Interviewer: The target is isoform 4 of NLR family CARD domain-containing protein 4, from Boreoeutheria, possibly a single domain of it: MNFIKDNSRALIQRMGMTVIKQITDDLFVWNVLNREEVNIICCEKVEQDAARGIIHMILKKGSESCNLFLKSLKEWNYPLFQDLNGQSLLTA

The starting antibody Fv, numbered sequentially along each chain, is: VH: EVQLQESGPGLVQPSQSLSITCTVSGFSLDGYAIHWVRQSPGKGLEWLGVIRSDDFANYNAAFISRLSISKDNSKSQVFFKMNSLQTNDTAIYFCVRAVGLPRAMDYWGQGTLVTVSA VL: DVLMTQTPLSLPVSLGDQASISCRSSQTLLGFSGYNYLEWYLQKPGQSPKLLIYKASNRASGVPDRFSGSGSGTDFTLKISRVEAADLGVYYCFQTSTGPFTFGGGTKLEIK

This is the structural model for those sequences.
Amino acid sequence: MNFIKDNSRALIQRMGMTVIKQITDDLFVWNVLNREEVNIICCEKVEQDAARGIIHMILKKGSESCNLFLKSLKEWNYPLFQDLNGQSLLTA
Amino acid sequence: EVQLQESGPGLVQPSQSLSITCTVSGFSLDGYAIHWVRQSPGKGLEWLGVIRSDDFANYNAAFISRLSISKDNSKSQVFFKMNSLQTNDTAIYFCVRAVGLPRAMDYWGQGTLVTVSA
Amino acid sequence: DVLMTQTPLSLPVSLGDQASISCRSSQTLLGFSGYNYLEWYLQKPGQSPKLLIYKASNRASGVPDRFSGSGSGTDFTLKISRVEAADLGVYYCFQTSTGPFTFGGGTKLEIK
Repeated sequence: MNFIKDNSRALIQRMGMTVIKQITDDLFVWNVLNREEVNIICCEKVEQDAARGIIHMILKKGSESCNLFLKSLKEWNYPLFQDLNGQSLLTA
Repeated sequence: EVQLQESGPGLVQPSQSLSITCTVSGFSLDGYAIHWVRQSPGKGLEWLGVIRSDDFANYNAAFISRLSISKDNSKSQVFFKMNSLQTNDTAIYFCVRAVGLPRAMDYWGQGTLVTVSA
Repeated sequence: DVLMTQTPLSLPVSLGDQASISCRSSQTLLGFSGYNYLEWYLQKPGQSPKLLIYKASNRASGVPDRFSGSGSGTDFTLKISRVEAADLGVYYCFQTSTGPFTFGGGTKLEIK
């Protein structure tokens, strides 16, 4: 998905561990991630490494998985999604 | 006001297909997941599947071979189809909105009774 | 599938009593988030189920504070501090930690 590719550095820096954990739970229950993949993300101590891991996994899985990631991101960190999606449309 | 209403056939013969339409109002289907749940005297409440806001559906593995869920956002309708019904599929069928992607089923339809009898 | 076991099957009470209903899961419901993905529903006769509690302990909108949920992992409890006539019916626990999502068998809260 172009949005995630285009914003991957900002997502890695800005998602935060709490948001990553919520998104991981959502992607697991939606069958985007399996138990092994969840365990890999859960073992990361540095939030940027966990974010990088989840982004790499969803990009390899294709556009449907990327759309589900974005829906979960909107739920748990809407201000970040809003900022990255269209800075010209965001209010001051 | 958030509302969901199921419309189904009432009576179905064994081996035939069941089609139920869930019509929603007071919210947009592109923002919420819709679950399907049934209730029978023998098995209580059973979760059948969910269609997410992005049209992707997840099914209970026990039903995946004969169940499909789809929707039309423009008509505010969700469609439930289950093939190869048997008498033990007799139940009240509910469509249900989830508030928390796809958790916390906060608004339930009234349910539609489906009886499978020869 | 995650097996959800509720006890008791029937709980007779007098109005004004405290009631306690147990739900046990065959696997942990605790997510990576630290939340437990367990919900409680009440079904009154002739009605659809209504959400009471989500994430094990959060009350849904409009649910009185005499309902409380607790527990973590595999053991969960719903408590009703002062039972009213409107609380009678069947209580179900429900897990959304792992697909397929599963209900408990129900606990009927009824008058002695």

All structures and binding outcomes here are computed predictions, not measurements.

What does light Phe32→Gly do?

Designer: It is expected to hurt badly. In CDR-L1, the phenylalanine lies against target Lys21, Thr24 and Cys42, while its backbone hydrogen-bonds to target Asp25. With glycine, no reliable binding arrangement emerges. Removing the ring probably empties that patch and loosens the loop.

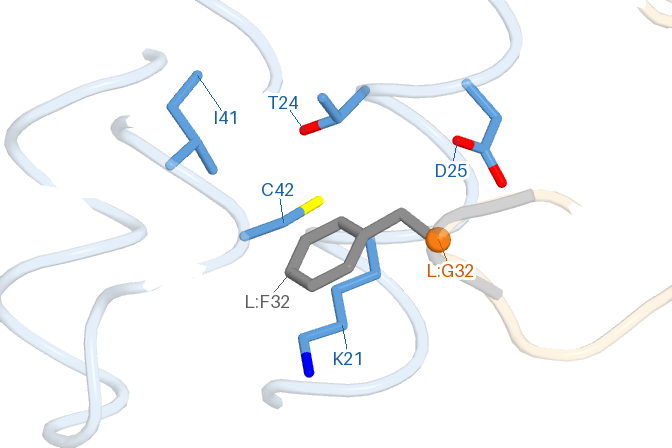
Light Phe32→Gly near target Lys21, Thr24, Asp25 and Cys42, with the old side chain gray, the new one orange and target residues blue. Here and below, any dashes link polar atoms that lie close in one sampled model; a bond that most other predictions lack is treated as absent in the text.

Interviewer: And heavy Asp54→Arg?

Designer: Predicted binding stays about the same. This CDR-H2 aspartate only grazes target Leu68 and Lys71, and arginine finds no lasting partner. Since even a charge reversal passes unnoticed, the position seems peripheral. The starting design remains the current lead.

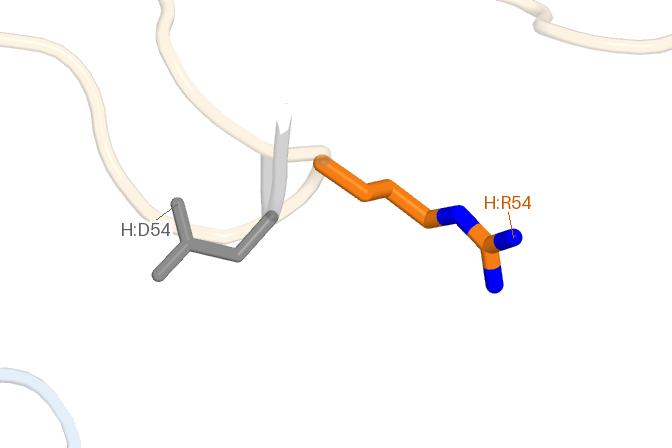
Heavy Asp54→Arg, with the old binder laid onto the new pose and no target residue close enough to draw.

Interviewer: What about light Ser97→Thr/Thr98→Phe, in CDR-L3?

Designer: No real difference is expected, so neither is kept. Position 97 skims target Phe28 and Val29 either way, and phenylalanine at 98 rests on target Phe28 as threonine does. Light Ser33 gains contact with target Lys21, but neither that nor the added ring brings a net benefit.

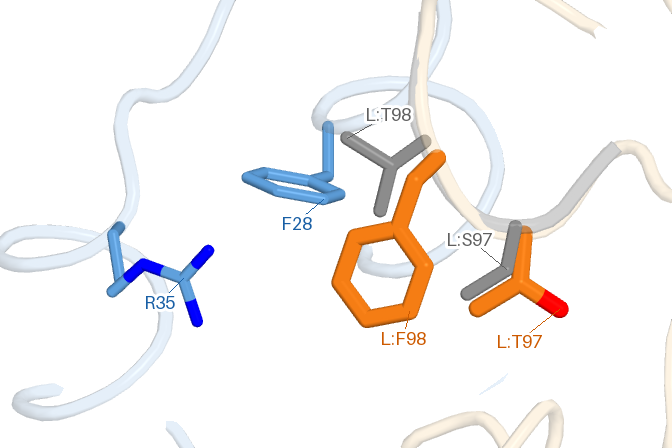
Light Ser97→Thr/Thr98→Phe beside target Phe28 and Arg35.

Interviewer: How does light Tyr37→Thr/Lys55→Ser fare?

Designer: The pair is expected to hurt severely. Tyr37, in CDR-L1, leans on target Asp25 and hydrogen-bonds to it, while Lys55, in CDR-L2, brushes target Trp76. The mutant has no dependable placement. Threonine has a hydroxyl too, but is probably too short to reach the aspartate, though either change could contribute.

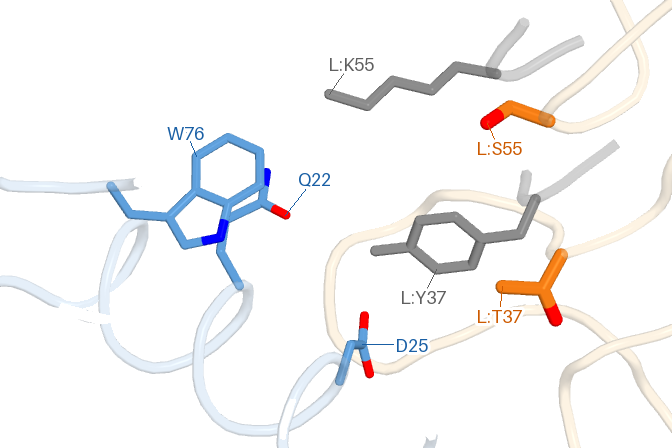
Light Tyr37→Thr/Lys55→Ser with target Gln22, Asp25 and Trp76.

Interviewer: And light Lys55→Ser alone?

Designer: That is also expected to hurt, though less than the pair. The placement again becomes uncertain, which the lysine's faint touch on target Trp76 hardly explains. The comparison suggests that replacing Tyr37 adds damage of its own.

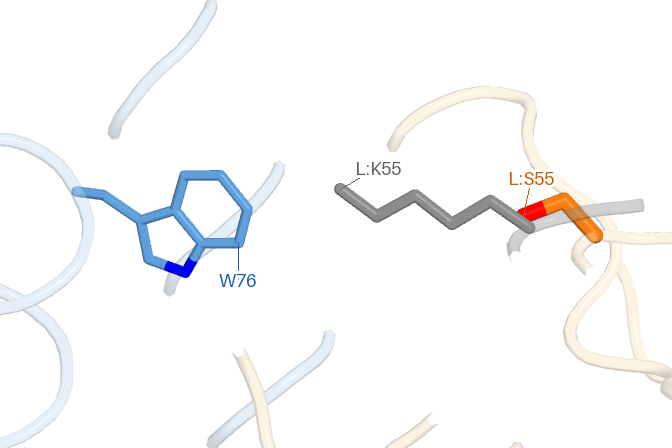
Light Lys55→Ser next to target Trp76.

Interviewer: What happens with heavy Asn58→Asp and light Gly31→Asn together?

Designer: They are expected to hurt a great deal, leaving no convincing complex. Heavy Asn58, in CDR-H2, sits at the fringe of target Trp30 and Asn31, and light Gly31, in CDR-L1, just reaches target Asp25. One change adds negative charge and the other a polar side chain, but I can't divide the blame.

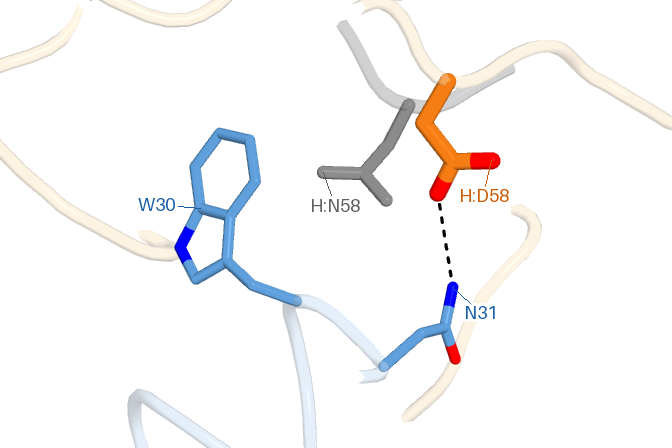
Heavy Asn58→Asp near target Trp30 and Asn31.

Interviewer: What about light Tyr35→Trp/Tyr37→Val?

Designer: This mutant is expected to hurt heavily. In the current lead, these CDR-L1 tyrosines cover target Gln22 and Asp25 respectively, and after the changes the antibody cannot be placed reliably. Valine cannot supply Tyr37's hydrogen bond, consistent with the threonine result, although the bulkier ring at 35 may also interfere.

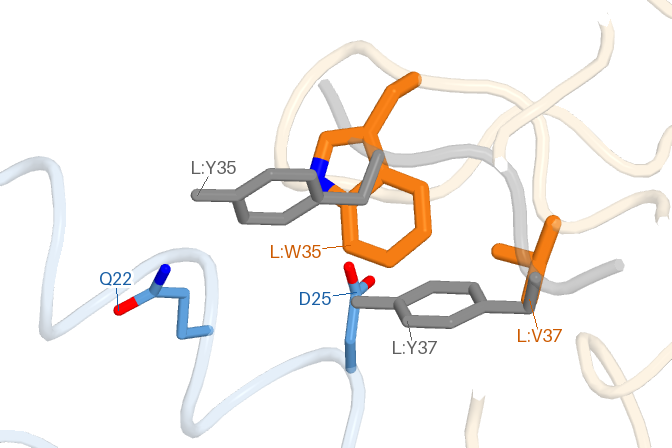
Light Tyr35→Trp/Tyr37→Val facing target Gln22 and Asp25.

Interviewer: And light Phe32→Trp?

Designer: It is expected to help, and this mutant becomes the current lead. Tryptophan keeps the contacts with target Lys21, Thr24 and Cys42, along with the backbone hydrogen bond to target Asp25, and extends to target Met17, Ile20 and Ile41. The larger ring appears to fill a mostly hydrophobic patch between helices that phenylalanine only partly covers.

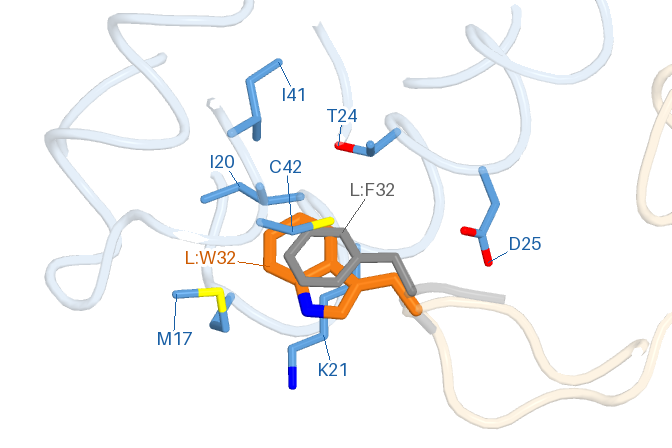
Light Phe32→Trp among target Met17, Ile20, Lys21, Thr24, Ile41 and Cys42.

Interviewer: Does heavy Ala57→Pro matter?

Designer: It is expected to be neutral, and is not carried forward. Neither residue makes sustained contact with the target, and CDR-H2 apparently tolerates proline's restricted backbone here.

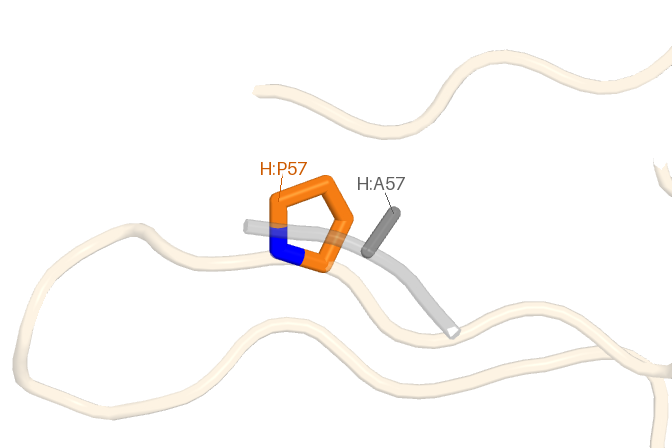
Heavy Ala57→Pro, with no target residue near enough to show.

Interviewer: What comes of light Trp32→Leu/Lys55→Ile?

Designer: The combination is expected to hurt. Leucine retains target Lys21, Thr24, Cys42 and the backbone bond to Asp25, and picks up target Val38, but lets go of Met17, Ile20 and Ile41. Isoleucine at 55 loses the marginal contact with target Trp76. Either loss might matter.

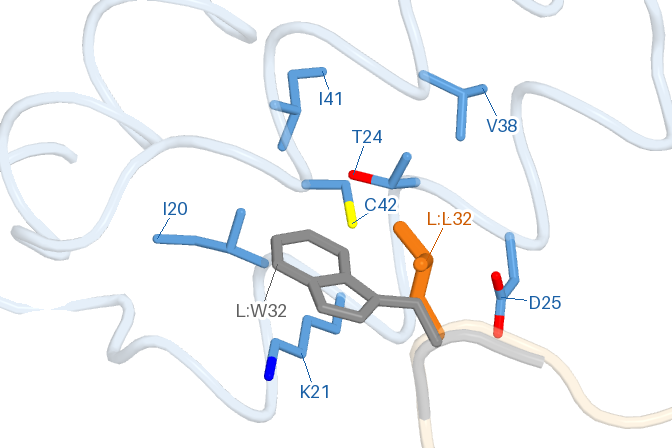
Light Trp32→Leu with target Ile20, Lys21, Thr24, Val38, Ile41 and Cys42.

Interviewer: How about light Gly31→Ala?

Designer: That small addition is expected to hurt greatly. Alanine grazes target Asp25 just as glycine does, and light Tyr35 even gains a hydrogen bond to target Gln22. The contacts don't account for this result.

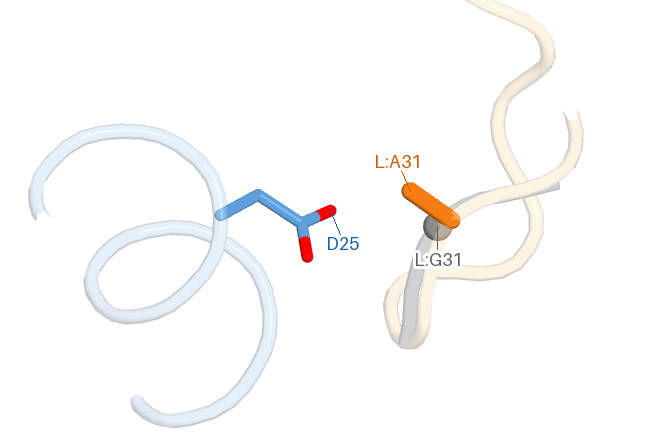
Light Gly31→Ala beside target Asp25.

Interviewer: And light Trp32→Leu with Lys55 left in place?

Designer: On its own, it is still expected to hurt. Leucine holds target Lys21, Thr24 and Cys42 and keeps the backbone bond, but again misses target Met17, Ile20 and Ile41. Being hydrophobic seems insufficient here without tryptophan's breadth and reach, so Trp32 stays.

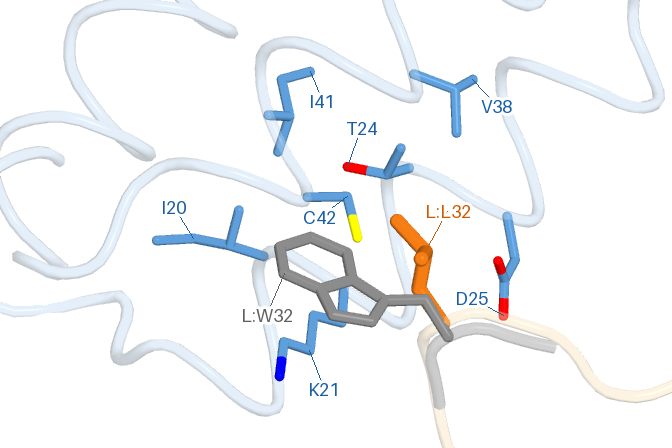
Light Trp32→Leu amid target Ile20, Lys21, Thr24, Asp25, Ile41 and Cys42.

Interviewer: What does light Gly31→Lys do?

Designer: It is expected to hurt sharply. Glycine's slight contact with target Asp25 gives way to an unsettled complex. A positive charge beside an aspartate might look attractive, but no salt bridge can be established from this prediction, and the cause of the loss is unclear.

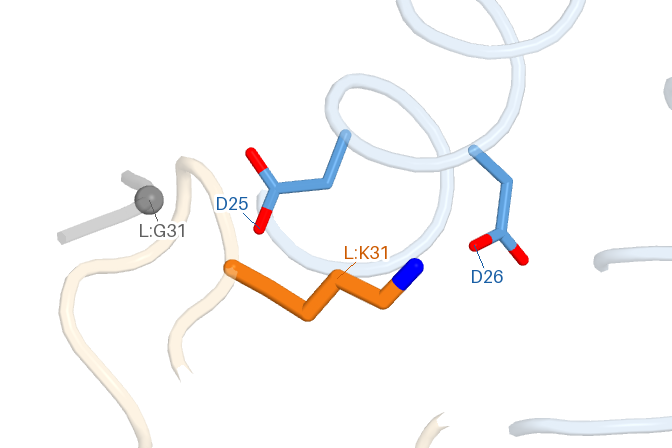
Light Gly31→Lys near target Asp25 and Asp26.

Interviewer: And heavy Arg103→Lys with light Ser97→Tyr?

Designer: Together they are expected to hurt considerably. In the current lead, Arg103 in CDR-H3 forms a salt bridge with target Asp26 and rests against target Val29, while Ser97 lightly touches target Phe28 and Val29. The mutant yields no trustworthy arrangement. Lysine keeps the charge but lacks arginine's broad hydrogen-bonding group, and tyrosine may crowd a spot that tolerates threonine. Neither is isolated.

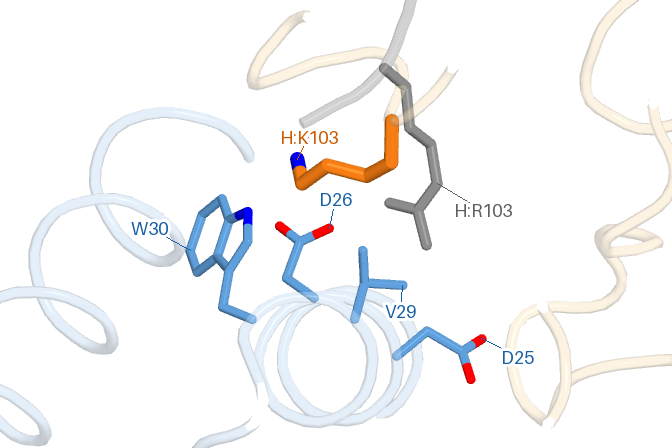
Heavy Arg103→Lys with target Asp25, Asp26, Val29 and Trp30.

Interviewer: What about light Ser33→Asn?

Designer: It is expected to hurt a lot. This CDR-L1 serine nestles against target Gln22 and hydrogen-bonds to target Asp25 through both backbone and side chain. With asparagine, the docking becomes doubtful. The longer amide probably cannot reproduce the close geometry of that small hydroxyl.

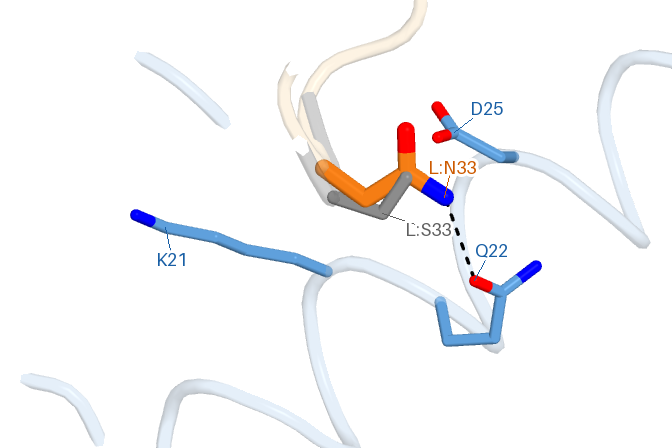
Light Ser33→Asn near target Lys21, Gln22 and Asp25.

Interviewer: How does light Gly99→Met turn out?

Designer: This change is expected to help, and it joins Trp32 in the current lead. Glycine at this CDR-L3 position has no persistent contact, whereas methionine reaches target Trp30. Its flexible, nonpolar side chain suits an aromatic surface and plausibly fills unused space.

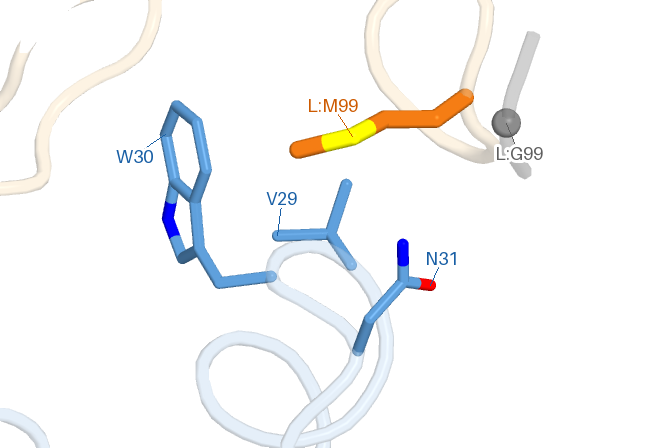
Light Gly99→Met beside target Val29, Trp30 and Asn31.

Interviewer: And heavy Ala33→Asp with light Gly31→Leu?

Designer: The pair is expected to help, and both enter the current lead. Heavy Ala33, in CDR-H1, has no steady partner, but aspartate forms a salt bridge with target Lys71. Light Leu31 lies against target Asp25 and Phe28, where glycine only skims Asp25. Elsewhere, heavy Phe56 gains target Asn67, heavy Arg52 loses target Leu68, and heavy Arg103 leaves target Asp26 and Val29.

Leucine may repay its bulk by reaching Phe28, which alanine does not do. But it never appears alone, so heavy Asp33 could instead be offsetting a cost, and neither gets sole credit.

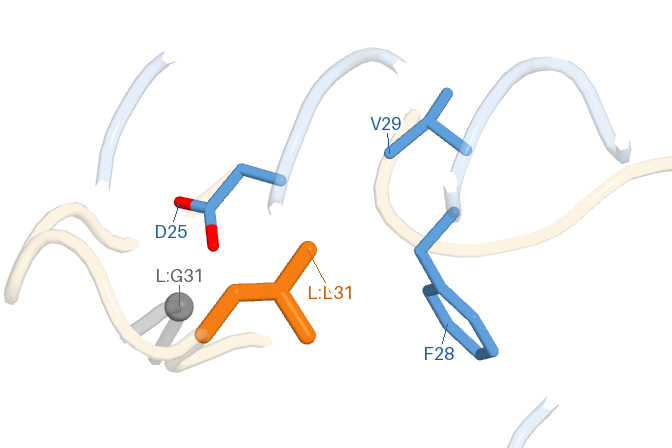
Light Gly31→Leu with target Asp25, Phe28 and Val29.

Interviewer: Which design is best overall?

Designer: The one carrying heavy Ala33→Asp and light Gly31→Leu/Phe32→Trp/Gly99→Met. It is predicted to bind far better than the starting antibody, with a confidently modelled interface: VH: EVQLQESGPGLVQPSQSLSITCTVSGFSLDGYDIHWVRQSPGKGLEWLGVIRSDDFANYNAAFISRLSISKDNSKSQVFFKMNSLQTNDTAIYFCVRAVGLPRAMDYWGQGTLVTVSA VL: DVLMTQTPLSLPVSLGDQASISCRSSQTLLLWSGYNYLEWYLQKPGQSPKLLIYKASNRASGVPDRFSGSGSGTDFTLKISRVEAADLGVYYCFQTSTMPFTFGGGTKLEIK

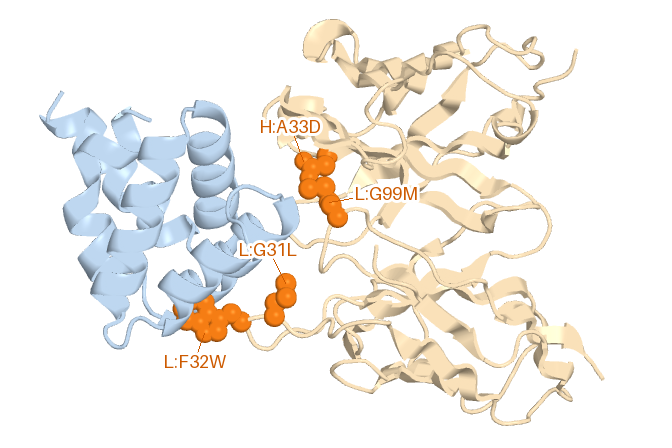
The whole final complex, with the target pale blue, the binder pale orange and side chains that differ from the start as orange spheres.

Interviewer: What does this target want from a binder?

Designer: The predictions favor a precise CDR-L1 grip around target Asp25, with a small hydroxyl at light 33, a long-reaching tyrosine at light 37, and light Tyr35 against target Gln22. Beside these, light 32 favors a broad aromatic, best tryptophan, spanning the patch from target Met17 and Ile20 to Ile41 and Cys42.

They also favor nonpolar cover for target Phe28, Val29 and Trp30. Light Leu31 meets Phe28, light Phe101 meets Val29 and Trp30, and light Met99 and heavy Val50, Arg52, Asn58 and Leu101 also surround Trp30. Complementary polar groups complete the modelled interface: heavy Asp33 and Ser53 engage target Lys71, and heavy Arg103 now pairs with target Glu75. Support for light Leu31 and heavy Asp33 applies only to the two together.

The predictions argue against shrinking light 32, replacing the hydrogen-bonding residues at light 33 and 37, or putting alanine or lysine at light 31 or serine at light 55. The changes tried at heavy 54 and 57, away from the main contacts, offer no expected gain.